The target was the RNA polymerase subunit sigma-70 from Verrucomicrobiae.

Target sequence: MASPVKNTESPTQFADLMADHQPRLSAYIRSLVLDEHATKDILQETNVTLLKKSRDFTPGTNFTAWSFRIAYFEVLTWRRKKGRDKIHFDDEIVESLAGAVEDVAPNYDSRLDALQTCIDELPDRQRDIVTRRYLNSESVQDIASDLGFKANAASQLLFRARANLLKCINRISASSPS

Starting minibinder sequence: MTEEELEKLSEEELKKLPDYVIYKRDGVYKAVYIGKIIGNISPESVEEIRDYADQVAFLLLLRQ

Computed backbone of the complex, before any changes:
Amino acid sequence: MASPVKNTESPTQFADLMADHQPRLSAYIRSLVLDEHATKDILQETNVTLLKKSRDFTPGTNFTAWSFRIAYFEVLTWRRKKGRDKIHFDDEIVESLAGAVEDVAPNYDSRLDALQTCIDELPDRQRDIVTRRYLNSESVQDIASDLGFKANAASQLLFRARANLLKCINRISASSPS
Amino acid sequence: MTEEELEKLSEEELKKLPDYVIYKRDGVYKAVYIGKIIGNISPESVEEIRDYADQVAFLLLLRQ
């Protein structure tokens, strides 16, 4: 008589990994489908699949890379079910996007730690717009309206902030390679 | 980078930019996005594309 299948990881530890990864998974999916409603639907399906495949995750390996791969296949499934994306990105561009953002996974946690430090070091206006745009998911147009900017000016400020963040992250990462 | 500076870049130079740009050339909106040029962007789609490209640019800060 077969014994019940047992988890290779405690349910609480896996649930904590899933909860910790929700913003990363949401951002990853959003970058591939460019649609807020589709992102929410695909994230939900990704979470269902993560639970179903929890026994396939090898503890001690990179959960970010593993979960990003699952989300990628959920994006492909969604595209097949719905036909084309609303935006004029063909399958080649979608595949290139997936590849570029999968390259994020190997050093995600260390670079995310550096990113948080670098956000704290930004000038006040740049830190405010970065926080509103990227951590609080406000649109560029809403931020611009609230701050009295035209949308182009807000986008230019975000571009300068990202350039400063990249320089800072690279500096910190170079002094502490993993 | 200003629109005037972007107008002077060749397509090969545009593909090498480290961030996204949306630009207008010969009356047509285009974007450089993840090293690729996407042409014939309708004016009504520009802000949607900008919003998504901005999000991806932030995620790619975490890339090696």

Every structure and binding outcome here came from computation rather than experiment.

The first design made the substitution I49->R in the binder's third helix, where the isoleucine had rested against I87 in a target loop. By the model, it was far less likely to bind than the starting sequence, which remained the parent. No reliable bound arrangement emerged, probably because a long, charged side chain suited this hydrophobic contact poorly.

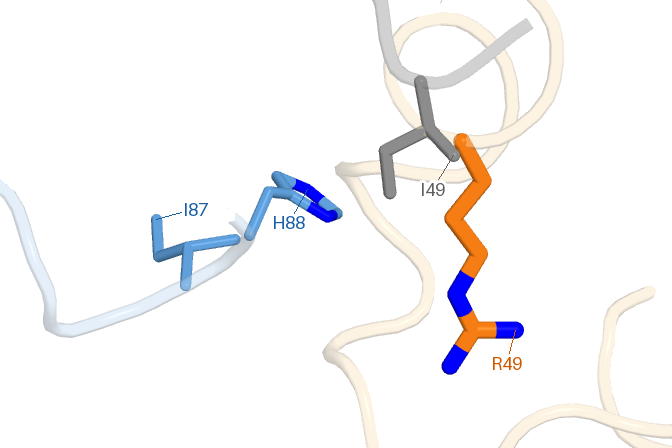
I49->R is shown near target I87 and H88, with the old side chain in gray, the new one in orange and target residues in blue. In every panel, a dashed line is a polar contact in that particular model; some don't hold up in repeat predictions, and the text doesn't count them.

Y52->R and L59->K came together in the same helix. Y52 had only grazed target V33 and L34, while L59 had lain against target V101 and V104. Binding became far less likely in the model, which could not place the binder with confidence. A lysine facing two valines was a plausible cause, though the arginine may have contributed.

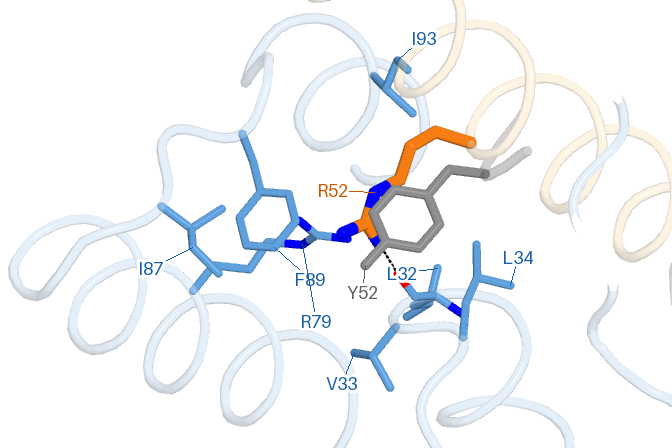
Y52->R is shown with nearby target residues, including V33, L34, R79 and F89.

Another pair in the third helix was E48->Y and V56->N. The glutamate had contacted target I87, and the valine had brushed target S31 and L97. The model rated this design less likely to bind than the parent sequence. Y48 still met I87 and N56 still skimmed L97, but binder L59 lost its contact with target V104. The asparagine, polar and a poor helix former, may have loosened the packing nearby, although its effect was not isolated.

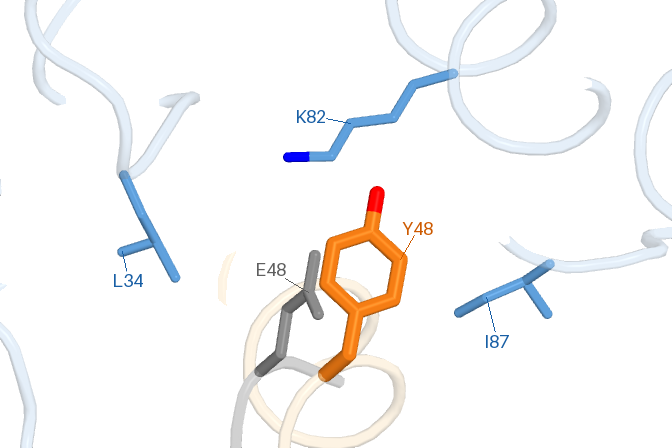
E48->Y appears beside target L34, K82 and I87.

D54->Y replaced an aspartate midway along that helix, which had formed salt bridges with target R133 and R162 and a hydrogen bond with target Y134. This design was predicted to be much less likely to bind, and it had no dependable pose. The two arginines probably needed a compact negative partner, which a bulky, neutral ring could not supply.

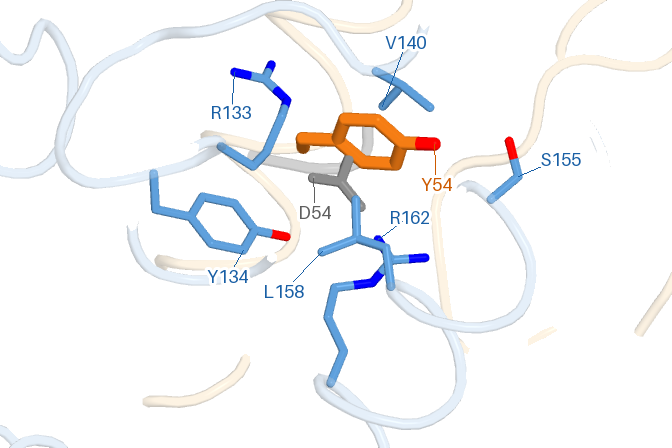
D54->Y is drawn among target residues including R133, Y134 and R162.

The next design combined D51->T and L61->A, also in the third helix. D51 had made a backbone hydrogen bond with target R133. L61 had made one with target R111 while nestling against target R162, L165 and L166. The modelled likelihood of binding fell steeply, and the binder's position became uncertain. Alanine presumably left much of the leucine's hydrophobic site empty, but the branched threonine could also have strained the helix.

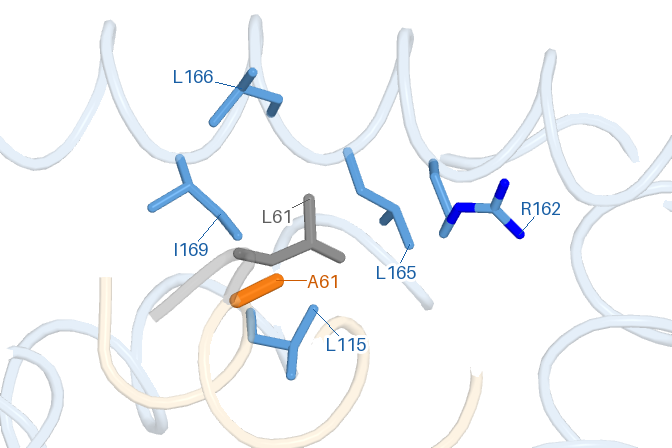
L61->A is overlaid on the parent pose near target R162, L165 and L166.

M1->V and L62->V altered both ends of the binder. M1 had no consistent partner, whereas L62, at the end of the third helix, had sat among target V104, Y108, R111 and L115, with a backbone hydrogen bond to R111. According to the model, this design was far less likely to bind. No convincing complex formed. Valine may have been too short to fill the pocket around position 62, though a cost at the N-terminus could not be excluded.

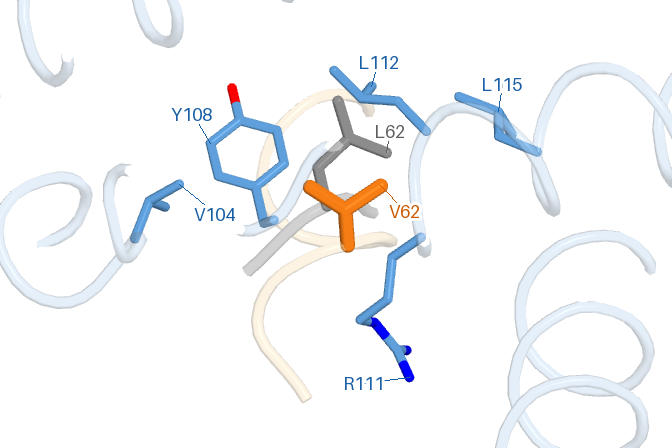
L62->V is shown with target V104, Y108, R111, L112 and L115.

In the binder's third strand, I38->E changed a residue that had leaned on target F89 and I93. The prediction made binding much less likely and offered no trustworthy pose. Pressing a carboxylate against two nonpolar side chains would strip it of water without supplying a partner, which probably explained the loss.

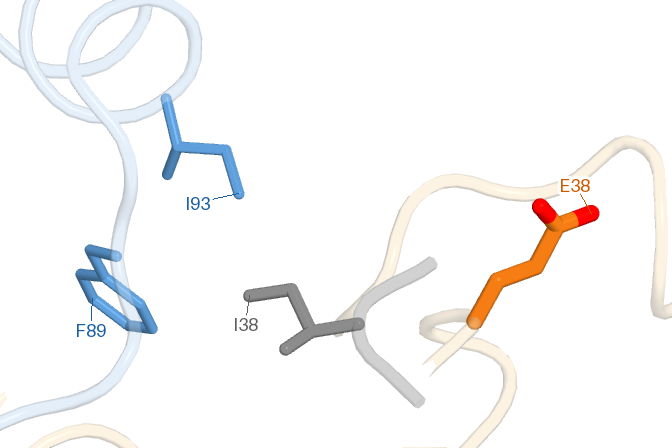
I38->E is laid onto the parent pose beside target F89 and I93.

D54->Q and F58->I sat one turn apart in the third helix. The aspartate had bridged target R133 and R162, and the phenylalanine had rested on target L115 and Y134. The model judged this design far less likely to bind and could not settle on a placement. Glutamine lacked the negative charge and isoleucine the broad ring, so either or both may have been responsible.

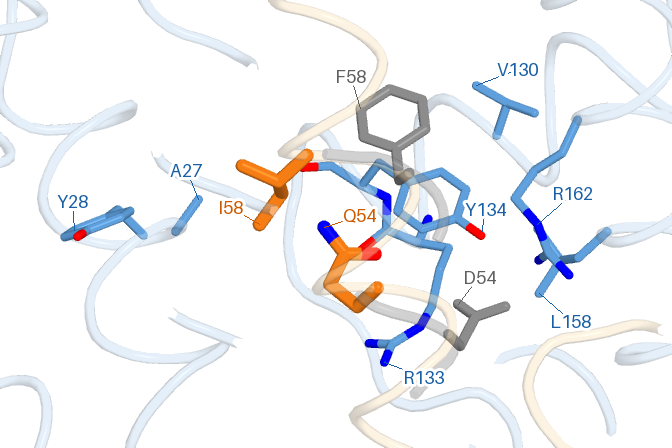
D54->Q and F58->I are overlaid on the parent pose with target residues including R133, Y134 and R162.

I34->K lay in a binder loop, where the isoleucine had touched target L97. By the model, this design was less likely to bind than the parent sequence. Its placement was unresolved, and the target leucine seemed to prefer a nonpolar neighbor.

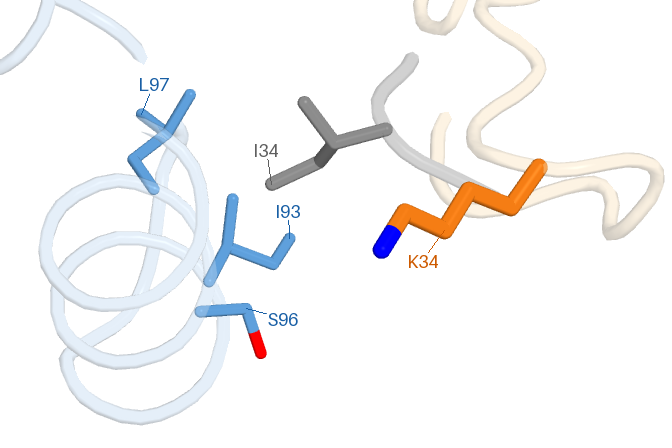
I34->K is laid onto the parent pose near target I93, S96 and L97.

E47->D shortened an acidic side chain early in the third helix, where the glutamate had only just reached target Q141. This design was far more likely to bind in the model, and it became the parent sequence. D47 settled against Q141, while binder Y20 gained packing with target S155 and binder D54 with target R133. Keeping the charge on a shorter side chain may have let the binder seat more closely, although these modest gains did not fully explain so large an effect.

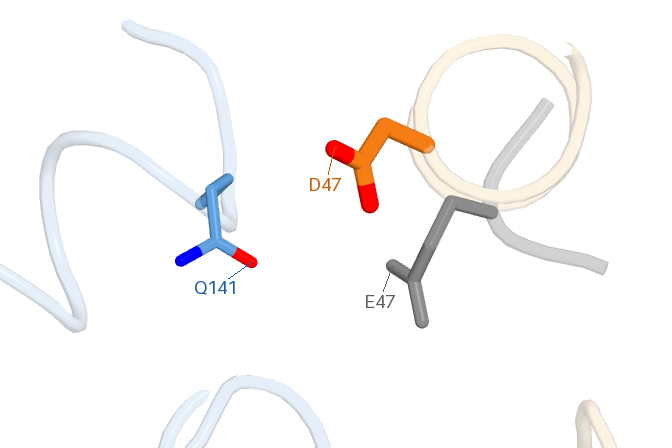
E47->D is shown beside target Q141.

With D47 in place, the next design introduced L59->F and L62->Q. In this parent, L59 made only light contact with target V101 and V104, while L62 occupied its pocket of target V104, Y108, R111 and L115. Binding was predicted to be much less likely. F59 lay against V101 and Y108, and Q62 kept three of its neighbors but lost V104. Binder positions 61 and 62 both lost their backbone hydrogen bonds to R111, and packing also slipped at binder Y20 and E48. A polar amide in a largely hydrophobic pocket may have unsettled the helix end, or the larger ring may have displaced it.

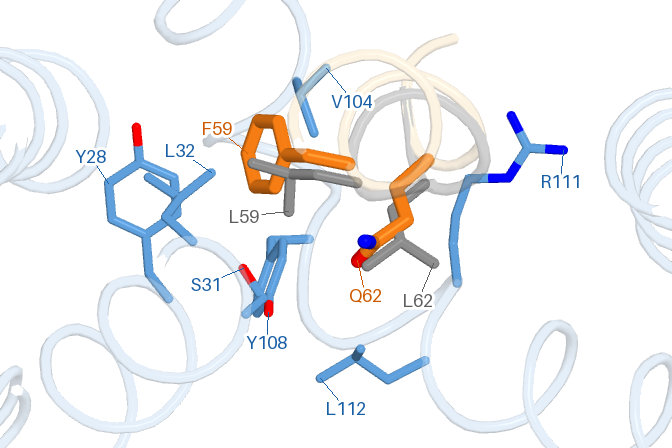
L62->Q and L59->F appear with target residues including V104, Y108 and R111.

Y33->W, in the second strand, was paired with L59->P. The tyrosine had contacted target F89 and L97, and the leucine had skimmed target V101 and V104. The computed chance of binding dropped sharply, leaving no reliable pose. Proline lacks the backbone hydrogen that a helix needs and probably distorted this one, though the tryptophan's share was unknown.

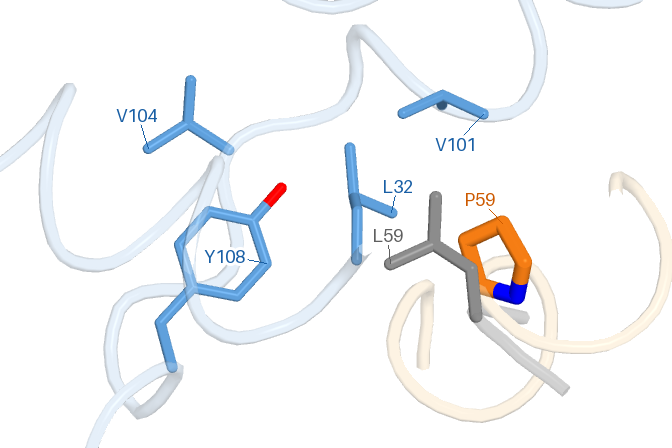
L59->P is drawn near target L32, V101, V104 and Y108.

M1->S changed the binder's first residue, which in this parent made a backbone hydrogen bond with target Q156. The model found this design less likely to bind. Serine held no lasting contact, and binder Y20 lost its packing against target S155. Methionine may have helped position the N-terminus, but a backbone contact did not explain why the side chain mattered.

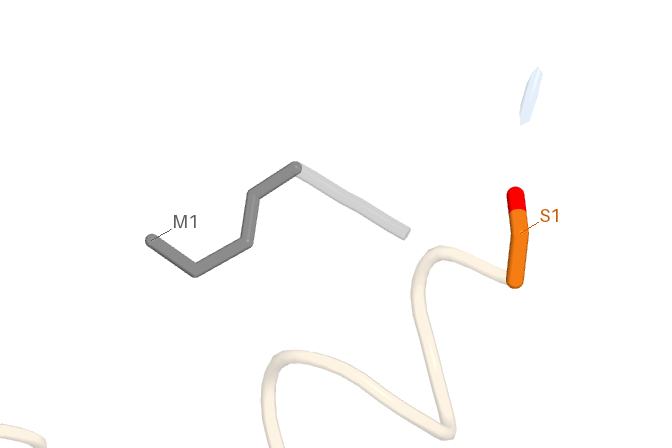
M1->S is shown with the parent binder laid onto the new pose and no target residue close enough to draw.

P18->W and Y20->L shared a binder loop. The proline had rested on target F159, and the tyrosine had both touched and hydrogen-bonded to target S155. Together they made binding far less likely by the model, with no clear bound arrangement. Leucine had no hydroxyl to offer, and replacing proline with tryptophan may have reshaped the loop, but the two effects could not be separated.

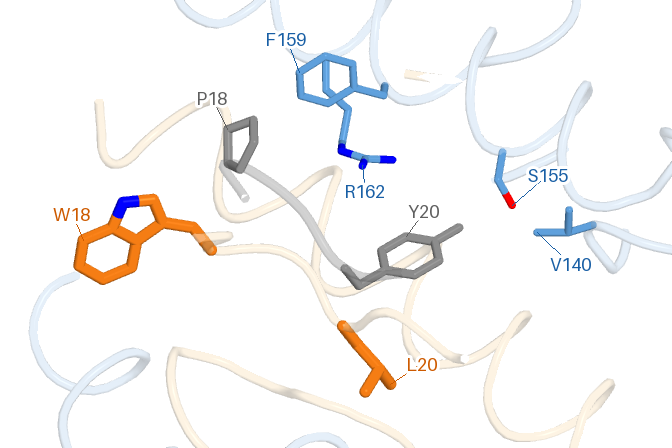
Y20->L and P18->W are overlaid on the parent pose near target V140, S155, F159 and R162.

Next came I38->Y with D54->R. I38 had lain against target F89 and I93, while D54 had paired with target R133 and R162 and contacted target Y134 and V140. This design was much less likely to bind in the prediction, and its position was undetermined. An arginine facing two arginines would be expected to repel them, and the tyrosine may have added crowding.

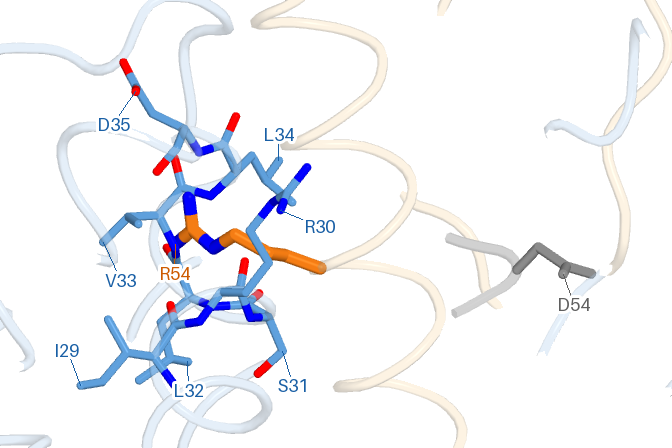
D54->R is laid onto the parent pose, with target residues I29 through D35 drawn.

Y33->L and L62->F removed one aromatic ring and added another. Y33 had met target F89 and L97, and L62 had sat among target V104, Y108, R111 and L115. The model rated this design more likely to bind, so both substitutions joined D47 in the parent sequence. L33 merely brushed L97. F62 exchanged V104 for target L112 while keeping its other neighbors and the backbone hydrogen bond to R111. The ring plausibly filled the pocket more fully, although neither substitution was tested alone.

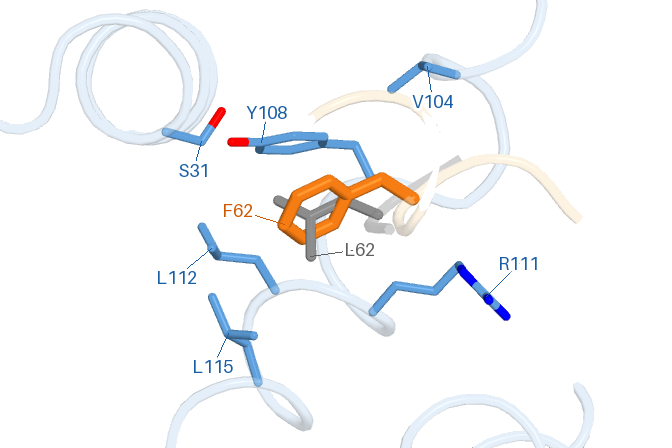
L62->F is shown among target residues including Y108, R111, L112 and L115.

Q55->V and F62->L both lay in the third helix. The glutamine had leaned on target L32, and the phenylalanine on target Y108, R111, L112 and L115. Binding became less likely by the model, and the parent sequence was retained. V55 still touched L32, and L62 reached all four pocket residues plus V104. Elsewhere, binder Y20 and D54 gained contacts, but Y20 lost its hydrogen bond to target S155, binder P18 and R50 left target F159 and V140, and binder E48 approached the like-charged target D85. Either substitution may have shifted the binder as a whole.

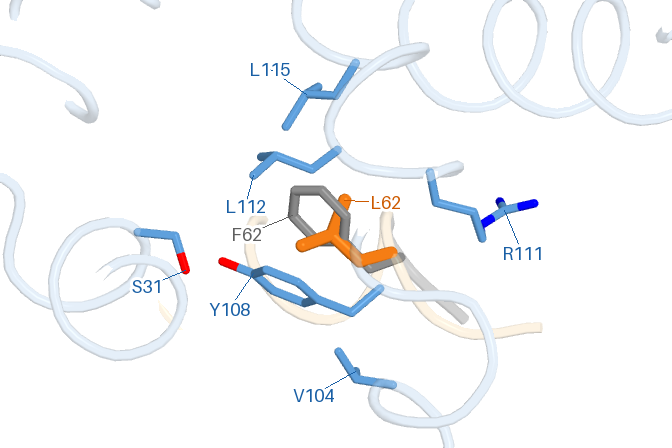
F62->L appears with target residues including V104, Y108, R111, L112 and L115.

The best design in the series carried Y33->L, E47->D and L62->F, and the model made it far more likely to bind than the starting sequence, with a confidently predicted interface.

Final minibinder sequence: MTEEELEKLSEEELKKLPDYVIYKRDGVYKAVLIGKIIGNISPESVDEIRDYADQVAFLLLFRQ

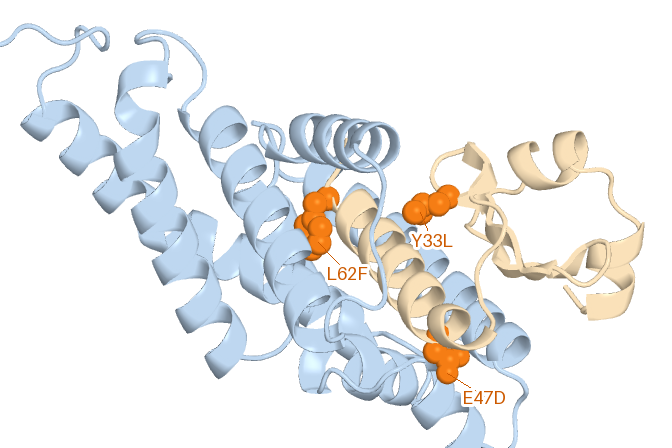
The whole final complex is shown with the target in pale blue, the binder in pale orange and the side chains that differ from the start as orange spheres.

The predictions favored a binder whose third helix was acidic at its start and middle and hydrophobic toward its end. Aspartate was preferred over glutamate at position 47, beside target Q141, the only gain traced to a single substitution. Aspartate also suited position 54, between target R133 and R162, and every design that replaced it fared far worse. Binder F58, L59, L61 and F62 supplied large nonpolar side chains, with the backbone at 61 and 62 hydrogen-bonded to target R111. Leucine also served at 62, whereas designs with valine or glutamine there did poorly, each alongside a second substitution.

Around that core, the model favored isoleucines at binder positions 34, 38 and 49, facing target I87, F89, I93 and L97. It also favored keeping M1 and the loop from P18 to Y20, which met target S155, F159 and R162. The predictions argued most directly against putting a charge at those three isoleucines or losing the aspartate at 54, and, on the weaker evidence of paired substitutions, against lysine or proline at 59 and a small side chain at 61.